The target is the Flp pilus assembly protein RcpC/CpaB domain-containing protein from unclassified Elusimicrobiota.

Target sequence: MKTTIKTLLTAFFAAALVLCSQAAPSSDSGYAHKRALKQEIIPGYRGVSLPVPAVQTLFLNAGDRVDLLVTFEAITKGGVKEMVTATILQNIIVVNVFRPEDADGTGVVQLLCNPNEAQYAALSLAQSKRMNVTRRAPGDVELQPMEMASFKKLFR

Starting binder sequence: DDALRNFLIMMMIILKIHENAYKRQMDEGNLDEEEKKKVRKYYMKTMESYFEHVEDQEEYFLENRDEFDEDERREKRRYFREFRRMRRRLRRLR

Computed backbone of the complex, before any changes:
Amino acid sequence: MKTTIKTLLTAFFAAALVLCSQAAPSSDSGYAHKRALKQEIIPGYRGVSLPVPAVQTLFLNAGDRVDLLVTFEAITKGGVKEMVTATILQNIIVVNVFRPEDADGTGVVQLLCNPNEAQYAALSLAQSKRMNVTRRAPGDVELQPMEMASFKKLFR
Amino acid sequence: DDALRNFLIMMMIILKIHENAYKRQMDEGNLDEEEKKKVRKYYMKTMESYFEHVEDQEEYFLENRDEFDEDERREKRRYFREFRRMRRRLRRLR
């Protein structure tokens, strides 16, 4: 079971893991030489670039798999606004990562999405307060129910 | 800024993405029976947890309808009807 599920989930997105070392950027590159950073977006898919805090790019590499989290407001029963966080995309392949020079800056992760995922990710960016990514361990095939993180849930 | 409207938009996006991903896995994933059982269990628990948050927001809406004009109320009722349709589809998977 574990091996079969792992293989199926990996196969859904594994085709995007074509790494071309010749395409890796070098210190010699100008604007005209940045083509290699994308690492082979599969025809029919989209590379979606999303802003994340710089700290989240420190350990990400092309080929890693991540979950995309969005944080937005909910209203409690008493009318008080509070933040909730939900997973919007799961097990998405990282195509490229931009690490800012300033540790306090904004990094960018490019995710391999099908066209519908790309549209909804773009809409989510416009509607959310914050986006975050969480890196999956290589070969992570464990399925777990995902709850929305909220202040209410902390006390259950 | 209408925080309830924004919440409803975000939840619709999230729920639609999860529903579409589930359908793809079940239709195109070549899953054996044990894998299908796990995927269904995961999907149902996740979606029901999200629908609990939608219920909380509907309770808030109903208790505070006077804070919205008629156009706003009509729009929010549209969202809650669609959420109920989605939840019925989910429960038919049992």

All structures and binding outcomes here were computed from predicted complexes, and none was measured.

The first variant, A3V, was predicted to boost binding. In the binder's first helix, Ala3 had rested against the target's Ile75 and Lys81. Valine kept those contacts and also reached target Glu73, so its branched side chain probably covered this patch more fully. The variant became the running best.

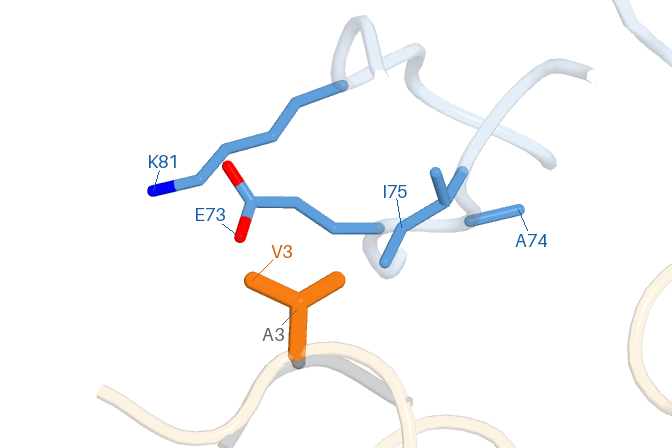
A3V beside target Glu73, Ala74, Ile75 and Lys81, with the old side chain gray, the new one orange and the target's residues blue. Here and below, any dashes link polar atoms that lie close in one sampled model; the description keeps to bonds found in a majority of the models.

Combining S49K, D56Q and Y60N in the second helix was expected to hurt. Lys49 formed a salt bridge with target Glu147, which serine had only grazed. However, Gln56 gave up the aspartate's salt bridge to target Lys152, and Asn60 lost the aromatic ring's packing against target Ile75 and Gly79. Any of these changes could have contributed, and none was kept.

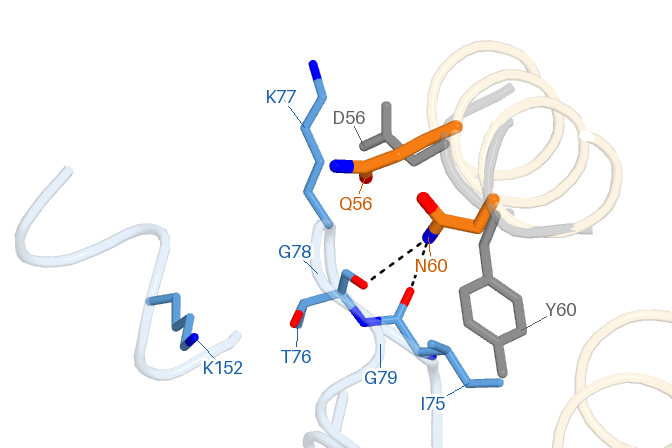
Y60N and D56Q with target Ile75, Gly79 and Lys152.

I17E left predicted binding about level. Ile17, in the first helix, had lain against target Ile88 and Tyr120. Glutamate still touched Tyr120 and met target Leu89, but brought a like charge close to target Glu117. Its tolerance there suggested that the isoleucine was contributing little. The running best stayed as it was.

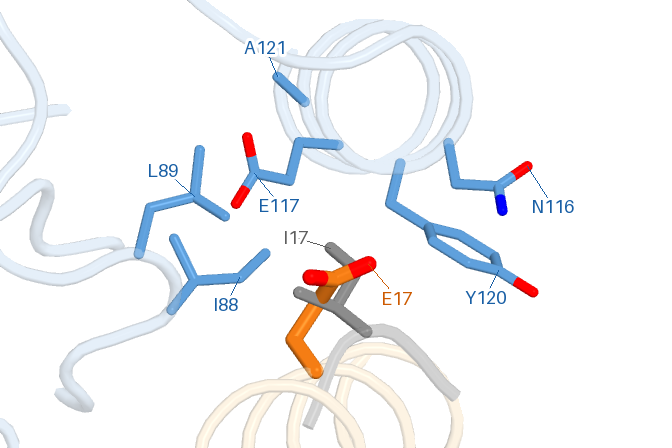
I17E among target Ile88, Leu89, Glu117 and Tyr120.

Together, N6S, R24S and H53W were expected neither to help nor to hurt, and were not kept. The serines removed Asn6's hydrogen bond to the backbone of target Gln127 and Arg24's salt bridge with target Glu117. In the second helix, His53 had contacted target Met148, whereas the larger tryptophan also spread over Ala74, Val84, Ser150 and Lys153. Gains and losses may have cancelled.

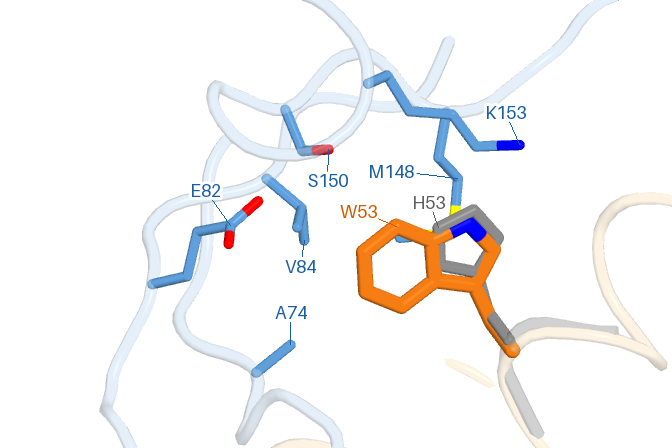
H53W with target Ala74, Val84, Met148, Ser150 and Lys153.

On its own, S49R was predicted to diminish binding. Arginine replaced the serine's glancing contacts with packing and a salt bridge to target Glu147. Meanwhile, binder Met10, Met11 and Ile13 lost contacts with target Ser128, Phe72 and Ser124, respectively. A long cationic side chain may have shifted the binder or sat poorly near target Lys153, though the contacts did not settle the cause. Ser49 stayed.

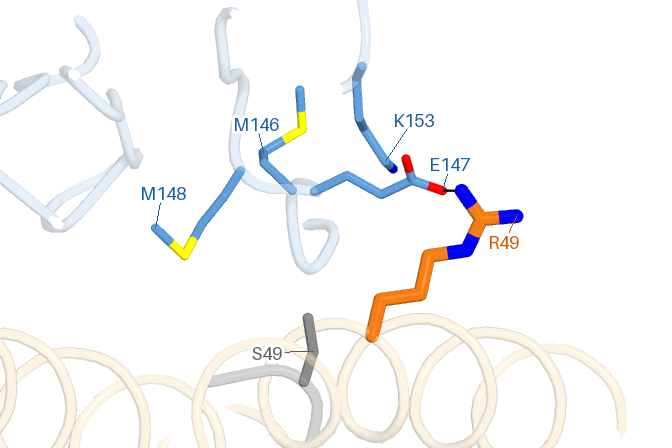
S49R near target Met146, Glu147, Met148 and Lys153.

A large drop in binding was predicted for S49K, D56A and Y60F, and the variant was set aside. Lys49 again paired with target Glu147, while Ala56 could not maintain the salt bridge to target Lys152. Phe60 preserved the tyrosine's contacts with target Ile75 and Gly79, casting more suspicion on the changes at 49 and 56. As in the earlier lysine variant, binder Thr46 lost its hydrogen bond to the backbone of target Met146.

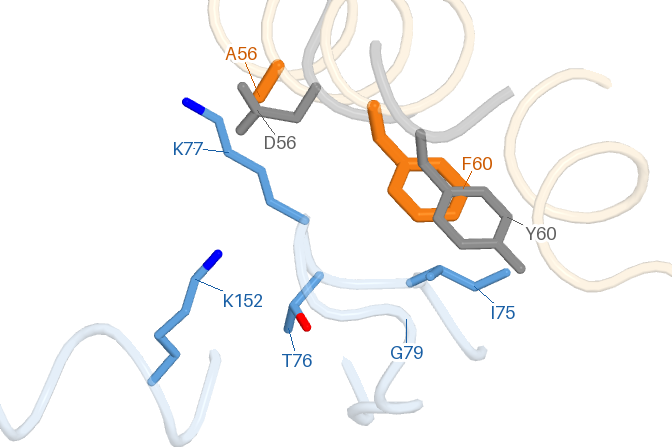
Y60F and D56A with target Ile75, Gly79 and Lys152.

V39I made no appreciable difference to predicted binding. Val39, in the second helix, had only brushed target Leu143, and the slightly larger isoleucine found no lasting contact. Valine was retained.

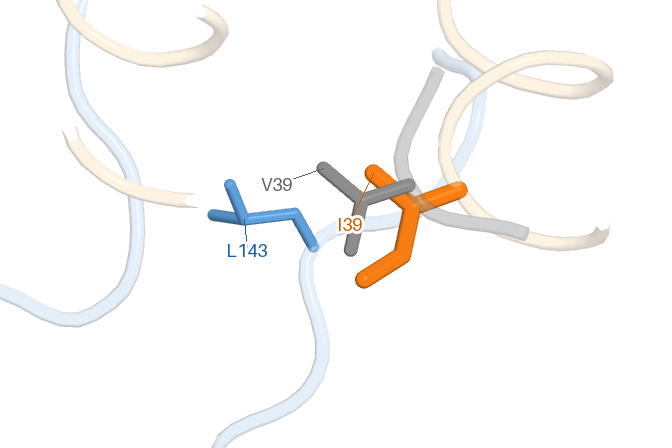
V39I near target Leu143.

Predicted binding was similarly unmoved by V39F. The phenyl ring did reach target Leu143 and Pro145, but binder Thr46 lost its hydrogen bond to target Met146 as binder Tyr50 gained one. Extra hydrophobic contact with this loop brought no net benefit, and the running best was unchanged.

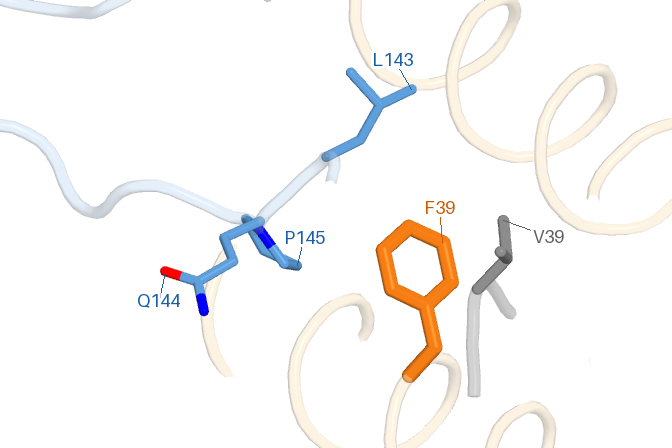
V39F beside target Leu143, Gln144 and Pro145.

Y42N was expected to help. Tyr42, one helical turn further along, had leaned on target Leu143 and Pro145, while asparagine kept only the Pro145 contact. That loss did not itself explain the gain, but a compact polar side chain may have let the loop settle more comfortably against the helix. This variant became the running best.

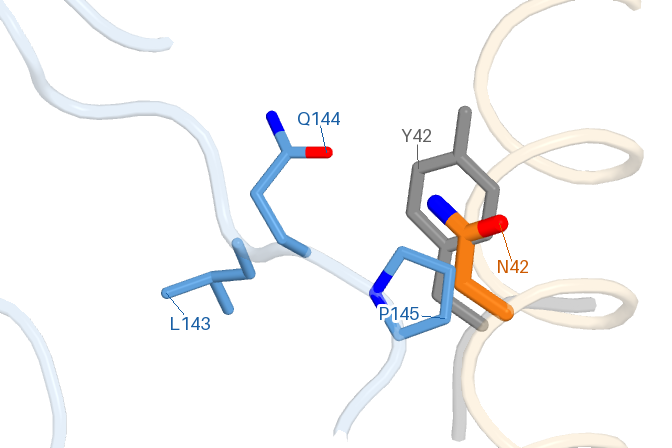
Y42N against target Leu143, Gln144 and Pro145.

With L31F and S49G, the binding prediction held roughly steady. Neither leucine nor phenylalanine at binder loop position 31 engaged the target consistently. Glycine removed Ser49's faint contacts with target Met146, Glu147 and Met148, suggesting that the serine side chain was dispensable. Neither change was carried forward.

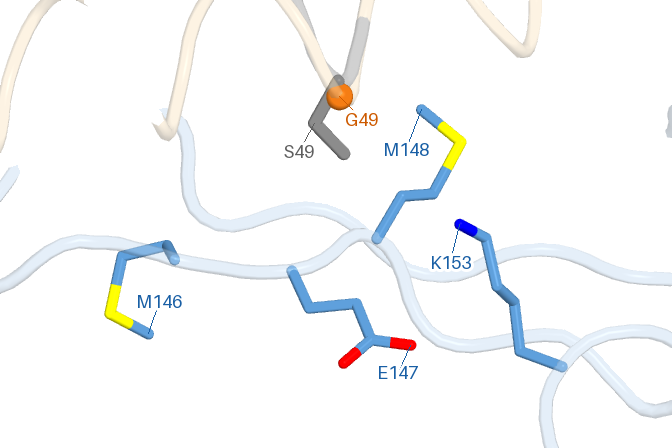
S49G near target Met146, Glu147, Met148 and Lys153.

The pair I17G and N20A was predicted to boost binding. Glycine gave up most of Ile17's contact with target Ile88, Leu89 and Tyr120, and Ala20, like the asparagine before it, only skimmed Tyr120. Nearby, binder Ile14 gained contact with target Ala86, binder His18 hydrogen-bonded to target Gln90, and binder Ala21 met target Leu143. Smaller side chains may have allowed the first helix to sit closer. Both changes entered the running best, their separate effects unknown.

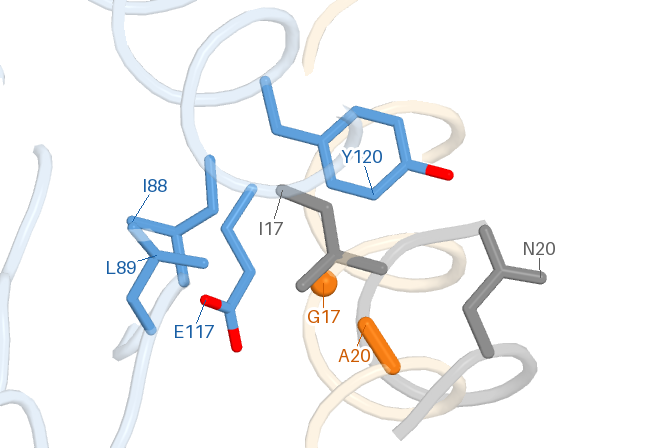
I17G and N20A with target Ile88, Leu89, Glu117 and Tyr120.

The variant carrying I13E and G29V was expected to hurt. Binder Ile13 had nestled among target Ile88, Tyr120, Leu123 and Ser124, but glutamate retained only Tyr120 and Leu123. A charge in this largely hydrophobic site was the likelier cause. Position 29 stayed clear of the target with either residue, although valine could have strained the binder's loop. Both changes were dropped.

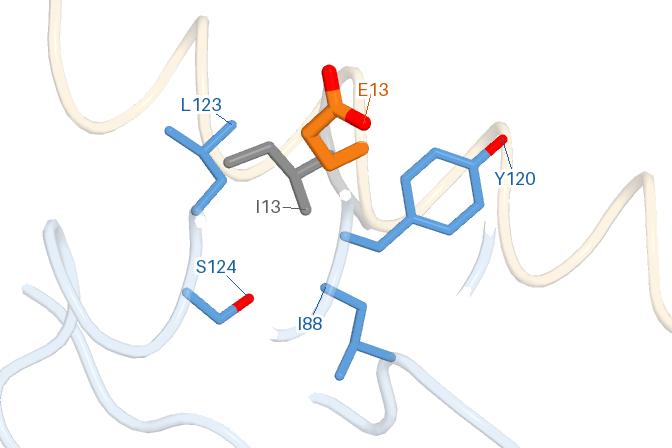
I13E among target Ile88, Tyr120, Leu123 and Ser124.

V3P with N42Y was predicted to diminish binding sharply. Proline kept contact with target Ile75 and Lys81 but lost the valine's reach to Glu73 and Ala74. The restored tyrosine lay along target Leu143, Gln144 and Pro145, displacing a hydrogen bond that Asn42 by then made to the Leu143 backbone. The result agreed with the earlier single changes at both positions, so Val3 and Asn42 remained.

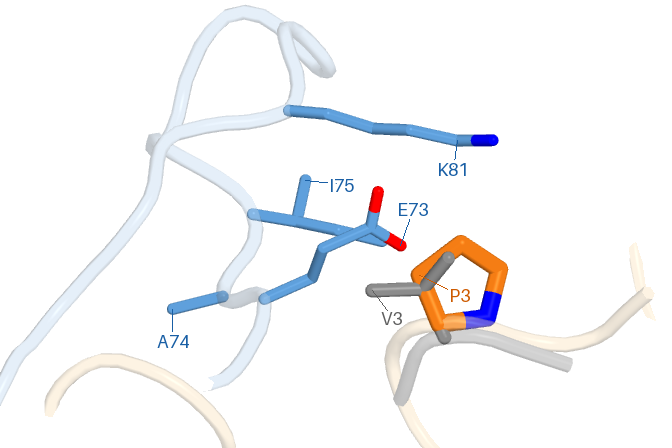
V3P beside target Glu73, Ala74, Ile75 and Lys81.

Taken together, M12H, A21G and Y79M were expected to help. Positions 12 and 79, in the first and third helices, had no persistent target contact before or after. Ala21 had touched target Leu143, whereas glycine only came lightly against target Glu117. Binder Met11 regained target Phe72 and binder Ile13 reached target Gln127, although binder Asn6 and His18 lost hydrogen bonds to target Gln127 and Gln90. The first helix may have reseated, but no single change could be credited. The variant became the running best.

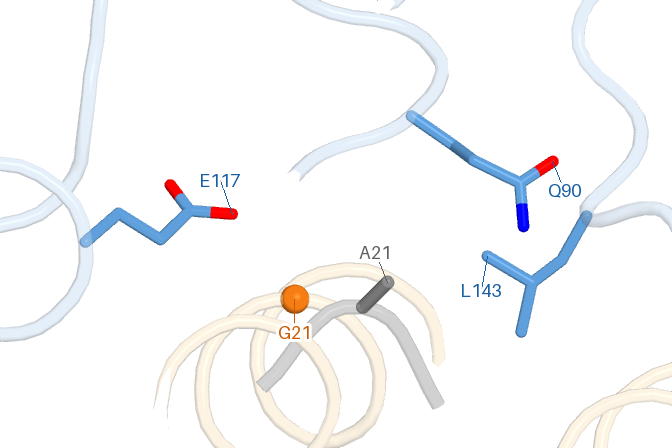
A21G near target Gln90, Glu117 and Leu143.

G17M, Y22M and E28A, all in the first helix, were predicted to diminish binding. Methionine filled the space beside Gly17, contacting target Ile88, Leu89, Glu117 and Tyr120. Position 22 remained only marginally in touch with target Leu143, and Ala28 lost the glutamate's faint contacts with target Tyr31 and Tyr45. Binder Ile13 and Ile14 slipped away from target Gln127 and Val70, respectively, suggesting that renewed bulk at 17 might have wedged the helix outward. These changes were not kept.

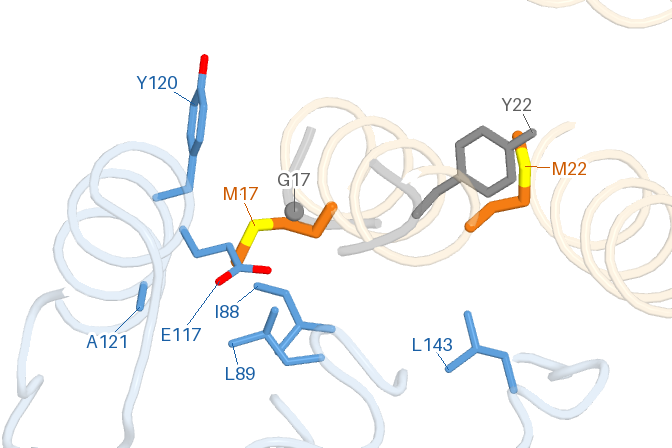
G17M and Y22M with target Ile88, Leu89, Glu117, Tyr120 and Leu143.

The best design overall carried A3V, M12H, I17G, N20A, A21G, Y42N and Y79M. It was predicted to bind far better than the starting design, with a confidently modelled interface.

Final binder sequence: DDVLRNFLIMMHIILKGHEAGYKRQMDEGNLDEEEKKKVRKNYMKTMESYFEHVEDQEEYFLENRDEFDEDERREKRRMFREFRRMRRRLRRLR

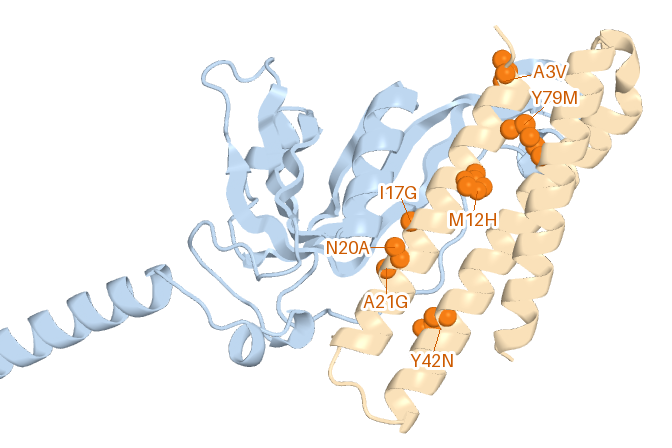
The whole final complex, with the target pale blue, the binder pale orange and the side chains that differ from the start as orange spheres.

For this target, the predictions favored a first helix with a hydrophobic face followed by small residues. Valine suited binder position 3, beside target Glu73, Ile75 and Lys81. Binder Phe7, Met10, Met11 and Ile14, none of which was varied, surrounded target Phe72, while binder Ile13 lay against target Tyr120 and Leu123. Glycine or alanine at binder positions 17, 20 and 21 was favored, though only tested in combinations. In the final model, the backbone of binder Ala20 came close enough to hydrogen-bond to target Asn114, and binder Arg24 paired with target Glu117.

Along the second helix, the predictions favored compact, polar Asn42, which hydrogen-bonded to the backbone of target Leu143, and a small residue at 49. Binder Thr46, Tyr50 and Gln57 supplied further hydrogen bonds to the target's backbone. They also supported keeping binder Asp56 opposite target Lys152, although its loss was never tested alone, while added bulk at 39 offered nothing. The clearest things to avoid were a long positive side chain at 49 and tyrosine at 42. Proline at 3, glutamate at 13 and methionine at 17 were also suspect, on the evidence of combined changes.